# Mutating a minibinder against endoribonuclease YbeY

Target, YbeY from Halonatronomonas betaini: MLNNLIDDERLDSNLLADLKELADNLLLDKSINDAEISITFVGNSKIKELNKTYRDKDEVTDVLSFPIDEELLGEVIISLPRALEQAKDYGHSLRREVGFLMVHGLLHILGYNHKSDADKAEMRKAEEELLEDHGFTR

Starting binder: RIFFIIVFEPEDPNLPRFRLTAFDDKGNKLVMLFSFDTEEESAYVPVPYQTKDGTWKSKLVPIENPPEMTFMEYLQFLKKTLRELIKQQ

Here is the predicted structure of the unmutated complex.
Amino acid sequence: MLNNLIDDERLDSNLLADLKELADNLLLDKSINDAEISITFVGNSKIKELNKTYRDKDEVTDVLSFPIDEELLGEVIISLPRALEQAKDYGHSLRREVGFLMVHGLLHILGYNHKSDADKAEMRKAEEELLEDHGFTR
Amino acid sequence: RIFFIIVFEPEDPNLPRFRLTAFDDKGNKLVMLFSFDTEEESAYVPVPYQTKDGTWKSKLVPIENPPEMTFMEYLQFLKKTLRELIKQQ
């Protein structure tokens, strides 16, 4: 499974270009002009290591996000194996799942949260609108 | 603006395990291949060359060795390097 993360249809060059476009549209929607974005796809072993190092949780997670500075908005780190599993479990495409995880991580960097039910609803609405408006439908 | 994507490469003892790609708004694209662990931090740029039979291939040219860094610090270092290189396009 992991041996094909980069060189097959699952993360082909078209999907990567579409993710760039989705991220660009998110930043335009938030009136952010010059910030750079970084998306990192890793395996479960690496994301577990990062989760332990930076969150003190020795467990796999689907996404981690780190705000950085004014020039680089932040890092969004995604477990591709977790995304594949979640897409299957939720009954939608990997494209949709990866797009969702990227948008989710970027919104966290921009200050959205999901601590209360109202905050969860606001964040979910922003995610769904962006994904639907830009061709990352279920 | 620049969009950075890093993807885990298939495990191959002869190849770096990560590919870092930078895309800018002018249509420029640059790639860097790298490996990371606490003892062996290395990064390479694929450089095209033509073989004697006319075939185009790539070879991996190492970049300058960085000081020891965490994974996140190393990513920032490599992206800074790519940012500078892509501006030369």

The site centres on the target's strand from Ile37 to Val42, which pairs with the binder's first strand. Beside it, a target helix presents Leu16, Leu19, Lys20 and Ala23. The binder's own helix reaches target Ser38, Leu50 and Glu75.

All structures here, and all verdicts on binding, come from computation rather than measurement. Each mutant is made from the best design so far, and its mutations are kept only if it does better.

## Mutant 1

Binder Phe8 makes a backbone hydrogen bond with target Phe41, binder Phe23 rests on target Lys20, and binder Phe36 has no steady contact. What is the predicted net effect of Phe8 to Asp, Phe23 to Met and Phe36 to Met?

Result: Essentially none, so the starting design stays. The pose shifts, and Asp8 trades the hydrogen bond for contact with target Leu5 and Ile6, while Met23 adds target Leu16. Binder Arg1 gains a salt bridge to target Glu36, but binder Phe3 loses the target helix. Gains and losses may cancel.

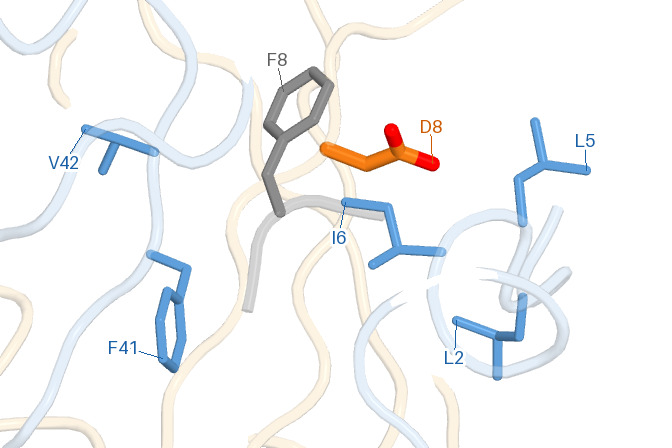
Phe8 to Asp near target Leu5, Ile6 and Phe41, with the old side chain gray, the new one orange and target residues blue. Dashes in these pictures mark polar contacts in a single prediction; some don't hold up in repeat predictions, and the text doesn't count them.

## Mutant 2

Lys79, on the binder's helix, hydrogen-bonds to target Ser38 and forms a salt bridge with target Glu75. How does predicted binding shift, if at all, with Lys79 to Arg?

Result: It shifts upward, and Arg79 is kept. Both interactions survive, and the side chain also reaches target Leu72. Arginine's longer reach and broad charged tip probably suit this partly polar, partly greasy patch.

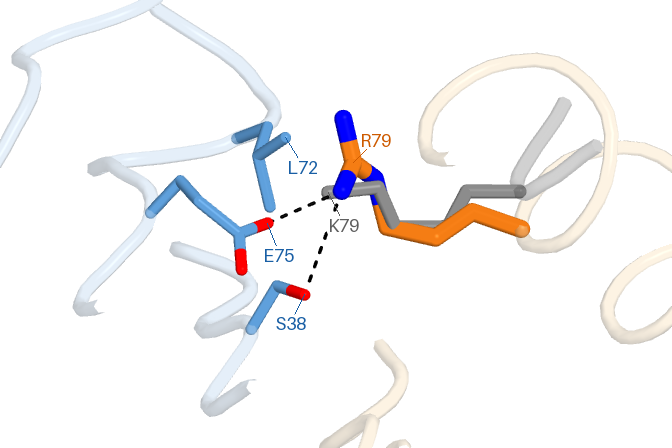
Lys79 to Arg with target Ser38, Leu72 and Glu75.

## Mutant 3

Binder Phe3 sits among target Leu19, Lys20, Ala23, Ile37, Ile39 and Met102. Binder Glu11 grazes target Arg10, and binder Gln89 has no steady contact. Are Phe3 to Leu, Glu11 to Val and Gln89 to Ile expected to hurt binding?

Result: Yes, severely, and no reliable complex emerges. Leucine may underfill the hydrophobic pocket, although the other mutations could share the blame.

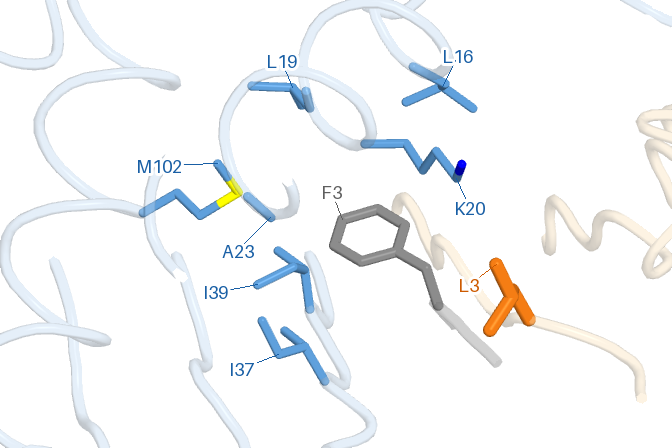
Phe3 to Leu, laid onto the earlier design's pose, with target Leu19, Ala23, Ile37, Ile39 and Met102.

## Mutant 4

Binder Val7 lies against target Leu11 and Phe41, while Leu85 in the binder's helix has no steady partner. Do Val7 to Asp and Leu85 to Asp give a predicted gain in affinity?

Result: No, a large loss, with no dependable pose. Burying a charge against hydrophobic residues is probably costly, and Asp85 might also unsettle the helix.

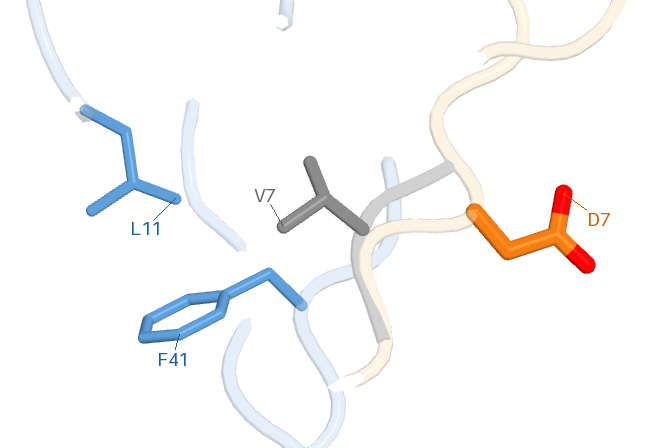
Val7 to Asp beside target Leu11 and Phe41.

## Mutant 5

Binder Arg1 touches target Ala35, binder Val7 meets target Leu11 and Phe41, and binder Phe23 covers target Leu16, Ala17 and Lys20. With Arg1 to Pro, Val7 to Ile and Phe23 to Leu, is binding predicted to be tighter?

Result: Yes, and all three are kept. In a shifted pose, Pro1 meets target Asp34, Ile7 holds target Phe41, and Leu23 holds target Lys20. Binder Asp25 gains a salt bridge to that lysine, though it also nears the like-charged target Asp24. The repositioning may help, but no single mutation can take the credit.

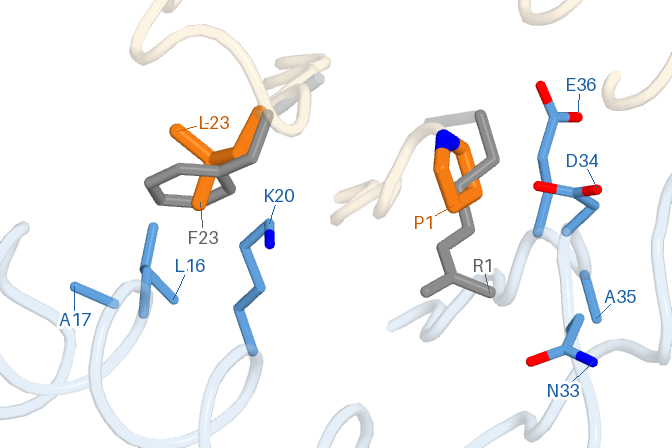
Arg1 to Pro and Phe23 to Leu with target Leu16, Lys20, Asp34 and Ala35.

## Mutant 6

Binder Ile5 leans on target Leu16 and Phe41, and binder Pro10 brushes target Asn3. Where do Ile5 to Val and Pro10 to Glu leave predicted binding relative to the best design so far?

Result: Ahead, so both are kept. Val5 retains both partners, Glu10 forms a salt bridge with target Lys46, and binder Thr21 reaches target Leu16. The charge pair could help, though its effect is not isolated.

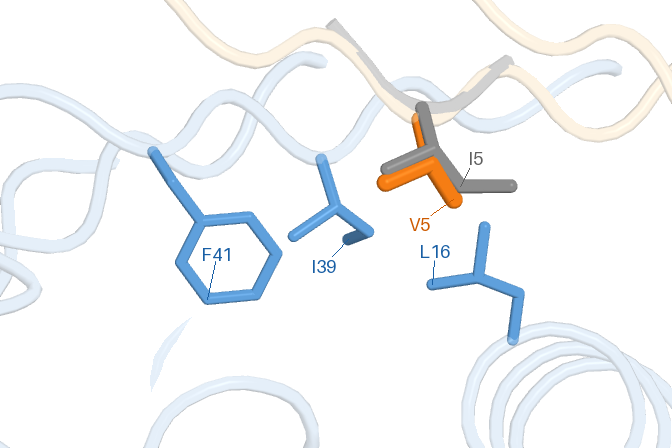
Ile5 to Val with target Leu16, Ile39 and Phe41.

## Mutant 7

Binder Phe3 still fills the pocket between the target's helix and strand, while binder Asp12 has no steady contact. What net effect on binding is computed for Phe3 to Gly and Asp12 to Glu?

Result: A large loss, without a credible pose. Glycine would empty the pocket and loosen the binder's strand, making it the likelier cause.

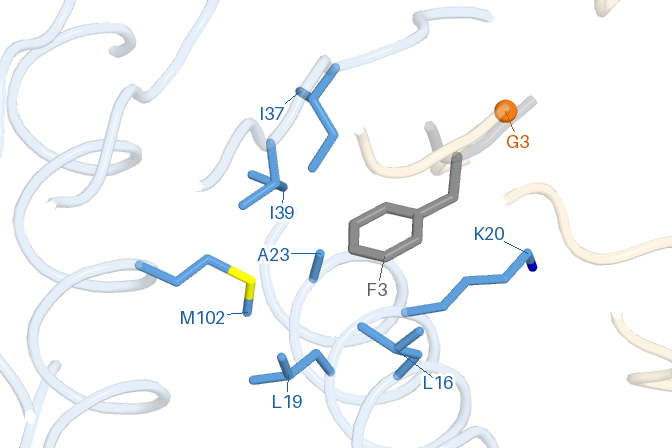
Phe3 to Gly with target Leu19, Ala23, Ile37, Ile39 and Met102.

## Mutant 8

Binder Ile2 rests on target Glu36 and pairs with the backbone of target Ile37. Binder Arg19 grazes target Ile6, Asp7 and Leu11, and binder Tyr49 has no steady contact. How does modelled binding shift with Ile2 to Lys, Arg19 to Lys and Tyr49 to Phe?

Result: Sharply downward. The pose moves, Lys2 only skims target Asn33 to Ala35, and neither Lys19 nor Phe49 holds the target. Binder Pro1 loses its contacts too, suggesting that the strand's end frays without the branched isoleucine.

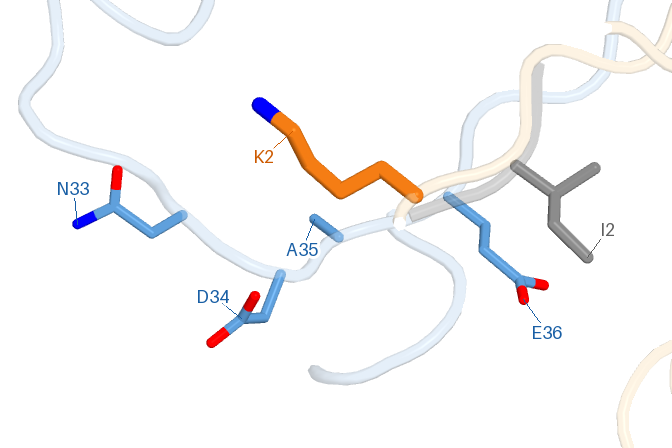
Ile2 to Lys beside target Asn33, Asp34, Ala35 and Glu36.

## Mutant 9

Binder Arg19 lightly touches the target around Asp7, binder Asp25 forms a salt bridge with target Lys20, and binder Leu33 has no steady contact. Are Arg19 to Glu, Asp25 to Phe and Leu33 to Pro predicted to hurt binding?

Result: Yes, greatly. Glu19 has no steady partner, and Phe25 merely brushes target Lys20. Pro33 stays off the interface but may disrupt the binder's third strand, since proline cannot donate a backbone hydrogen bond.

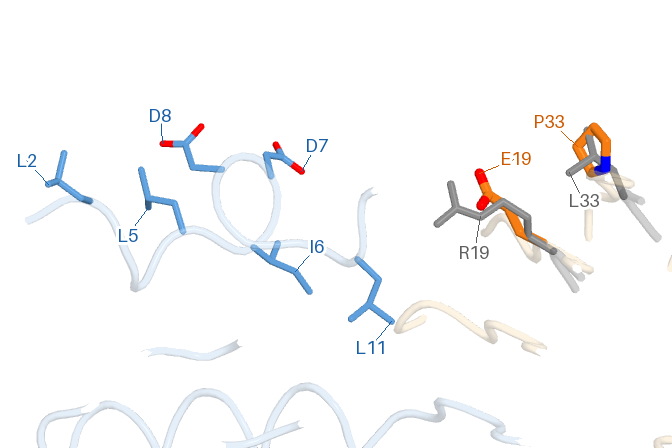
Arg19 to Glu and Leu33 to Pro with target Ile6, Asp7, Asp8 and Leu11.

## Mutant 10

Binder Phe3 occupies the pocket lined by target Leu19, Ile39 and Met102, and binder Arg19 grazes target Ile6. Are Phe3 to Gly and Arg19 to Lys expected to raise affinity?

Result: No, they reduce it heavily, leaving no reliable pose. Gly3 has now fared this way with two different companions, which points to the missing ring.

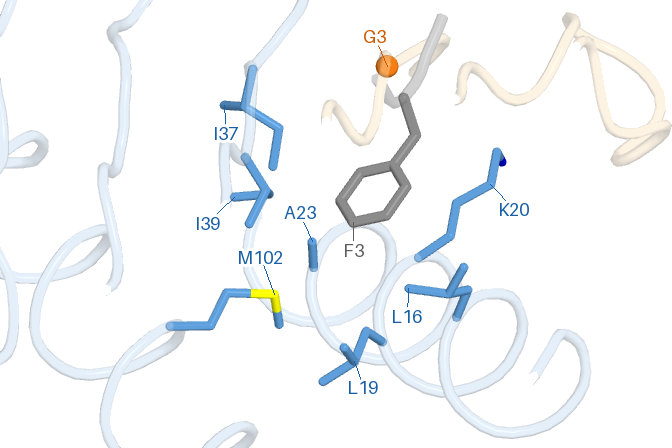
Phe3 to Gly amid target Leu19, Lys20, Ala23, Ile39 and Met102.

## Mutant 11

Binder Arg19 skims target Ile6, Asp7 and Leu11, and binder Asp25 sits between the attraction of target Lys20 and the repulsion of target Asp24. Do Arg19 to Lys and Asp25 to Glu tighten predicted binding?

Result: Yes, and both are kept. Lys19 settles against target Ile6, and binder Lys29 gains a hydrogen bond to target Ser13. Glu25 gives up the salt bridge but escapes the repulsion. Either mutation may help, and Lys19 now looks an unlikely cause of the losses in mutants 8 and 10.

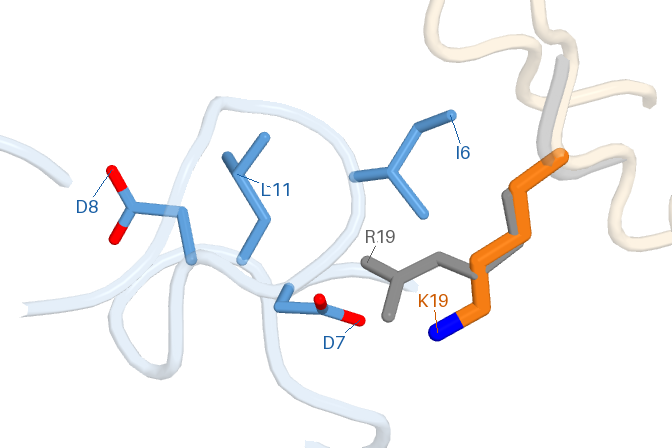
Arg19 to Lys with target Ile6, Asp7, Asp8 and Leu11.

## Mutant 12

Pro1, at the binder's tip, rests on target Asp34. Where does Pro1 to Lys stand in predicted binding against the best design so far?

Result: Behind. Lys1 touches the same aspartate without forming a salt bridge, and binder Ile2 swaps its packing on target Glu36 for a hydrogen bond. Proline's rigidity may steady this end.

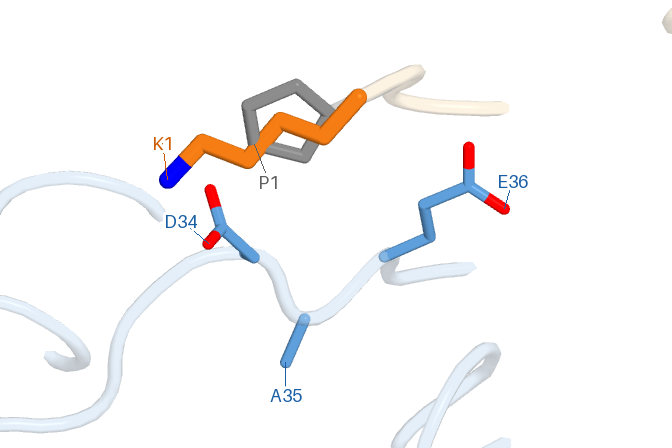
Pro1 to Lys near target Asp34, Ala35 and Glu36.

## Mutant 13

Glu11, in a binder loop, has no steady contact with the target. What is the predicted net effect of Glu11 to Tyr?

Result: A large loss in binding. Tyr11 finds no partner either, and binder Met72 even gains contact with target Ile77. The contacts do not explain this outcome.

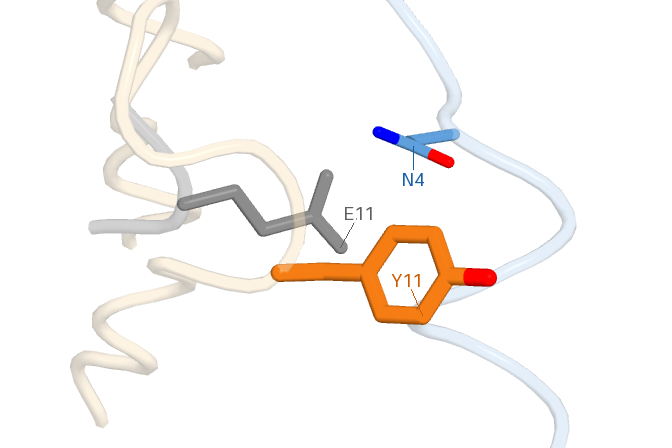
Glu11 to Tyr with target Asn4.

## Mutant 14

Binder Glu10 now lies near the like-charged target Glu49, and binder Phe18 brushes target Ile6. How does computed binding shift with Glu10 to Phe and Phe18 to Tyr?

Result: Far downward. Phe10 only grazes target Gly43, and Tyr18 has no steady contact. Any relief of repulsion is outweighed, perhaps because a hydrophobic ring suits this charged rim poorly or because Tyr18 disturbs the binder.

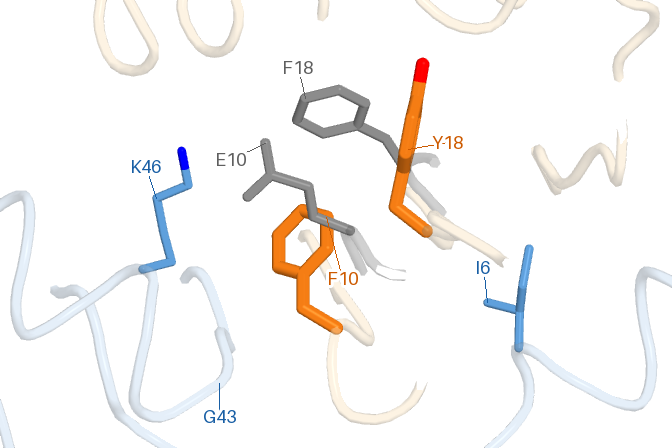
Glu10 to Phe and Phe18 to Tyr with target Ile6, Gly43 and Lys46.

## Mutant 15

Binder Phe3 sits in its hydrophobic pocket, and Leu75 in the binder's helix touches target Thr40. Are Phe3 to Tyr and Leu75 to Ile expected to hurt binding?

Result: Yes, badly, and no trustworthy pose remains. The pocket may lack room or a partner for a hydroxyl, though isoleucine could also fit the helix poorly.

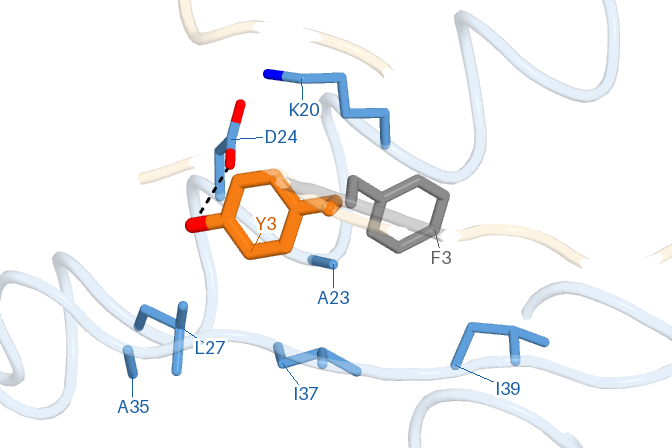
Phe3 to Tyr with target Lys20, Ala23, Leu27, Ile37 and Ile39.

## Mutant 16

Binder Phe8 pairs with the backbone of target Phe41 and lies against target Val42 and Lys46. Binder Asp24 grazes target Lys20. Do Phe8 to Tyr and Asp24 to Gln improve predicted affinity?

Result: No, it falls steeply. Both new residues keep the old contacts, but the pose shifts and binder Phe3, Glu9 and Thr21 each lose packing. The cause is unclear, especially as mutant 1 tolerates Asp8.

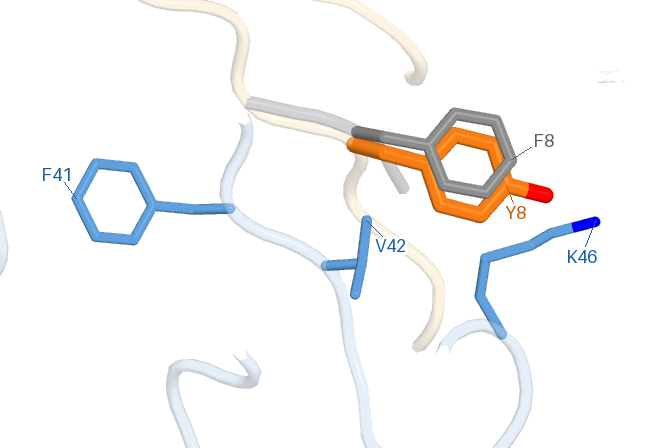
Phe8 to Tyr with target Phe41, Val42 and Lys46.

## Mutant 17

Binder Phe4 covers target Glu36 and Ser38 and pairs with the backbone of target Ile37 and Ile39. Binder Phe71 meets target Val42, Lys46 and Leu50. Is binding predicted to be tighter with Phe4 to Met and Phe71 to Tyr?

Result: No, it is much weaker. Met4 keeps the backbone pairing but loses target Glu36, and Tyr71 retains only target Leu50. Reduced packing at either position could be responsible.

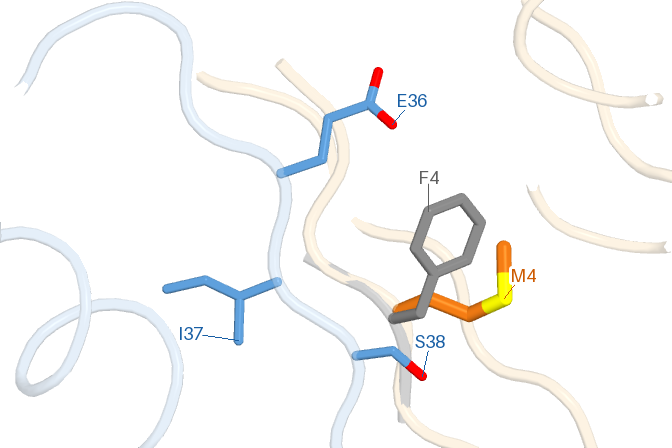
Phe4 to Met with target Glu36, Ile37 and Ser38.

## What the predictions favor

Mutant 11 is the best overall, with a confidently modelled interface and far better predicted binding than the start. It carries Pro1, Val5, Ile7, Glu10, Lys19, Leu23, Glu25 and Arg79.

Final binder: PIFFVIIFEEEDPNLPRFKLTALDEKGNKLVMLFSFDTEEESAYVPVPYQTKDGTWKSKLVPIENPPEMTFMEYLQFLRKTLRELIKQQ

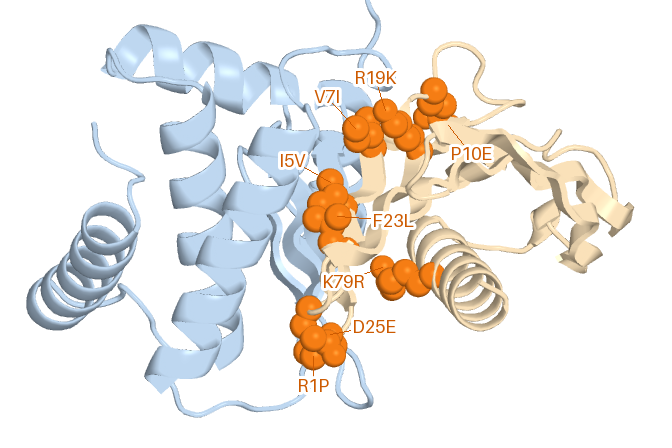
The final complex, with the target pale blue, the binder pale orange and side chains that differ from the start as orange spheres.

The predictions favor a binder strand whose positions 4, 6 and 8 pair with the backbone of target Ile37, Ile39 and Phe41. Binder Phe3 appears to anchor it between the target's helix and strand: every mutant replacing it loses a reliable pose, though each carries other mutations. Branched hydrophobic residues suit binder positions 2, 5 and 7, the last two facing target Phe41. Phenylalanine at binder positions 4 and 71 extends the packing.

Around this core, single mutations support proline over lysine at binder position 1, and arginine over lysine at 79, facing target Ser38, Leu72 and Glu75. Binder Lys19 against target Ile6 is favored only as part of a pair.

The predictions discourage charge at binder positions 2 and 7, proline within a strand, and aromatic rings at loop positions 10 and 11. Only the last of these positions is tested alone, and it shows that a residue with no steady target contact can still matter.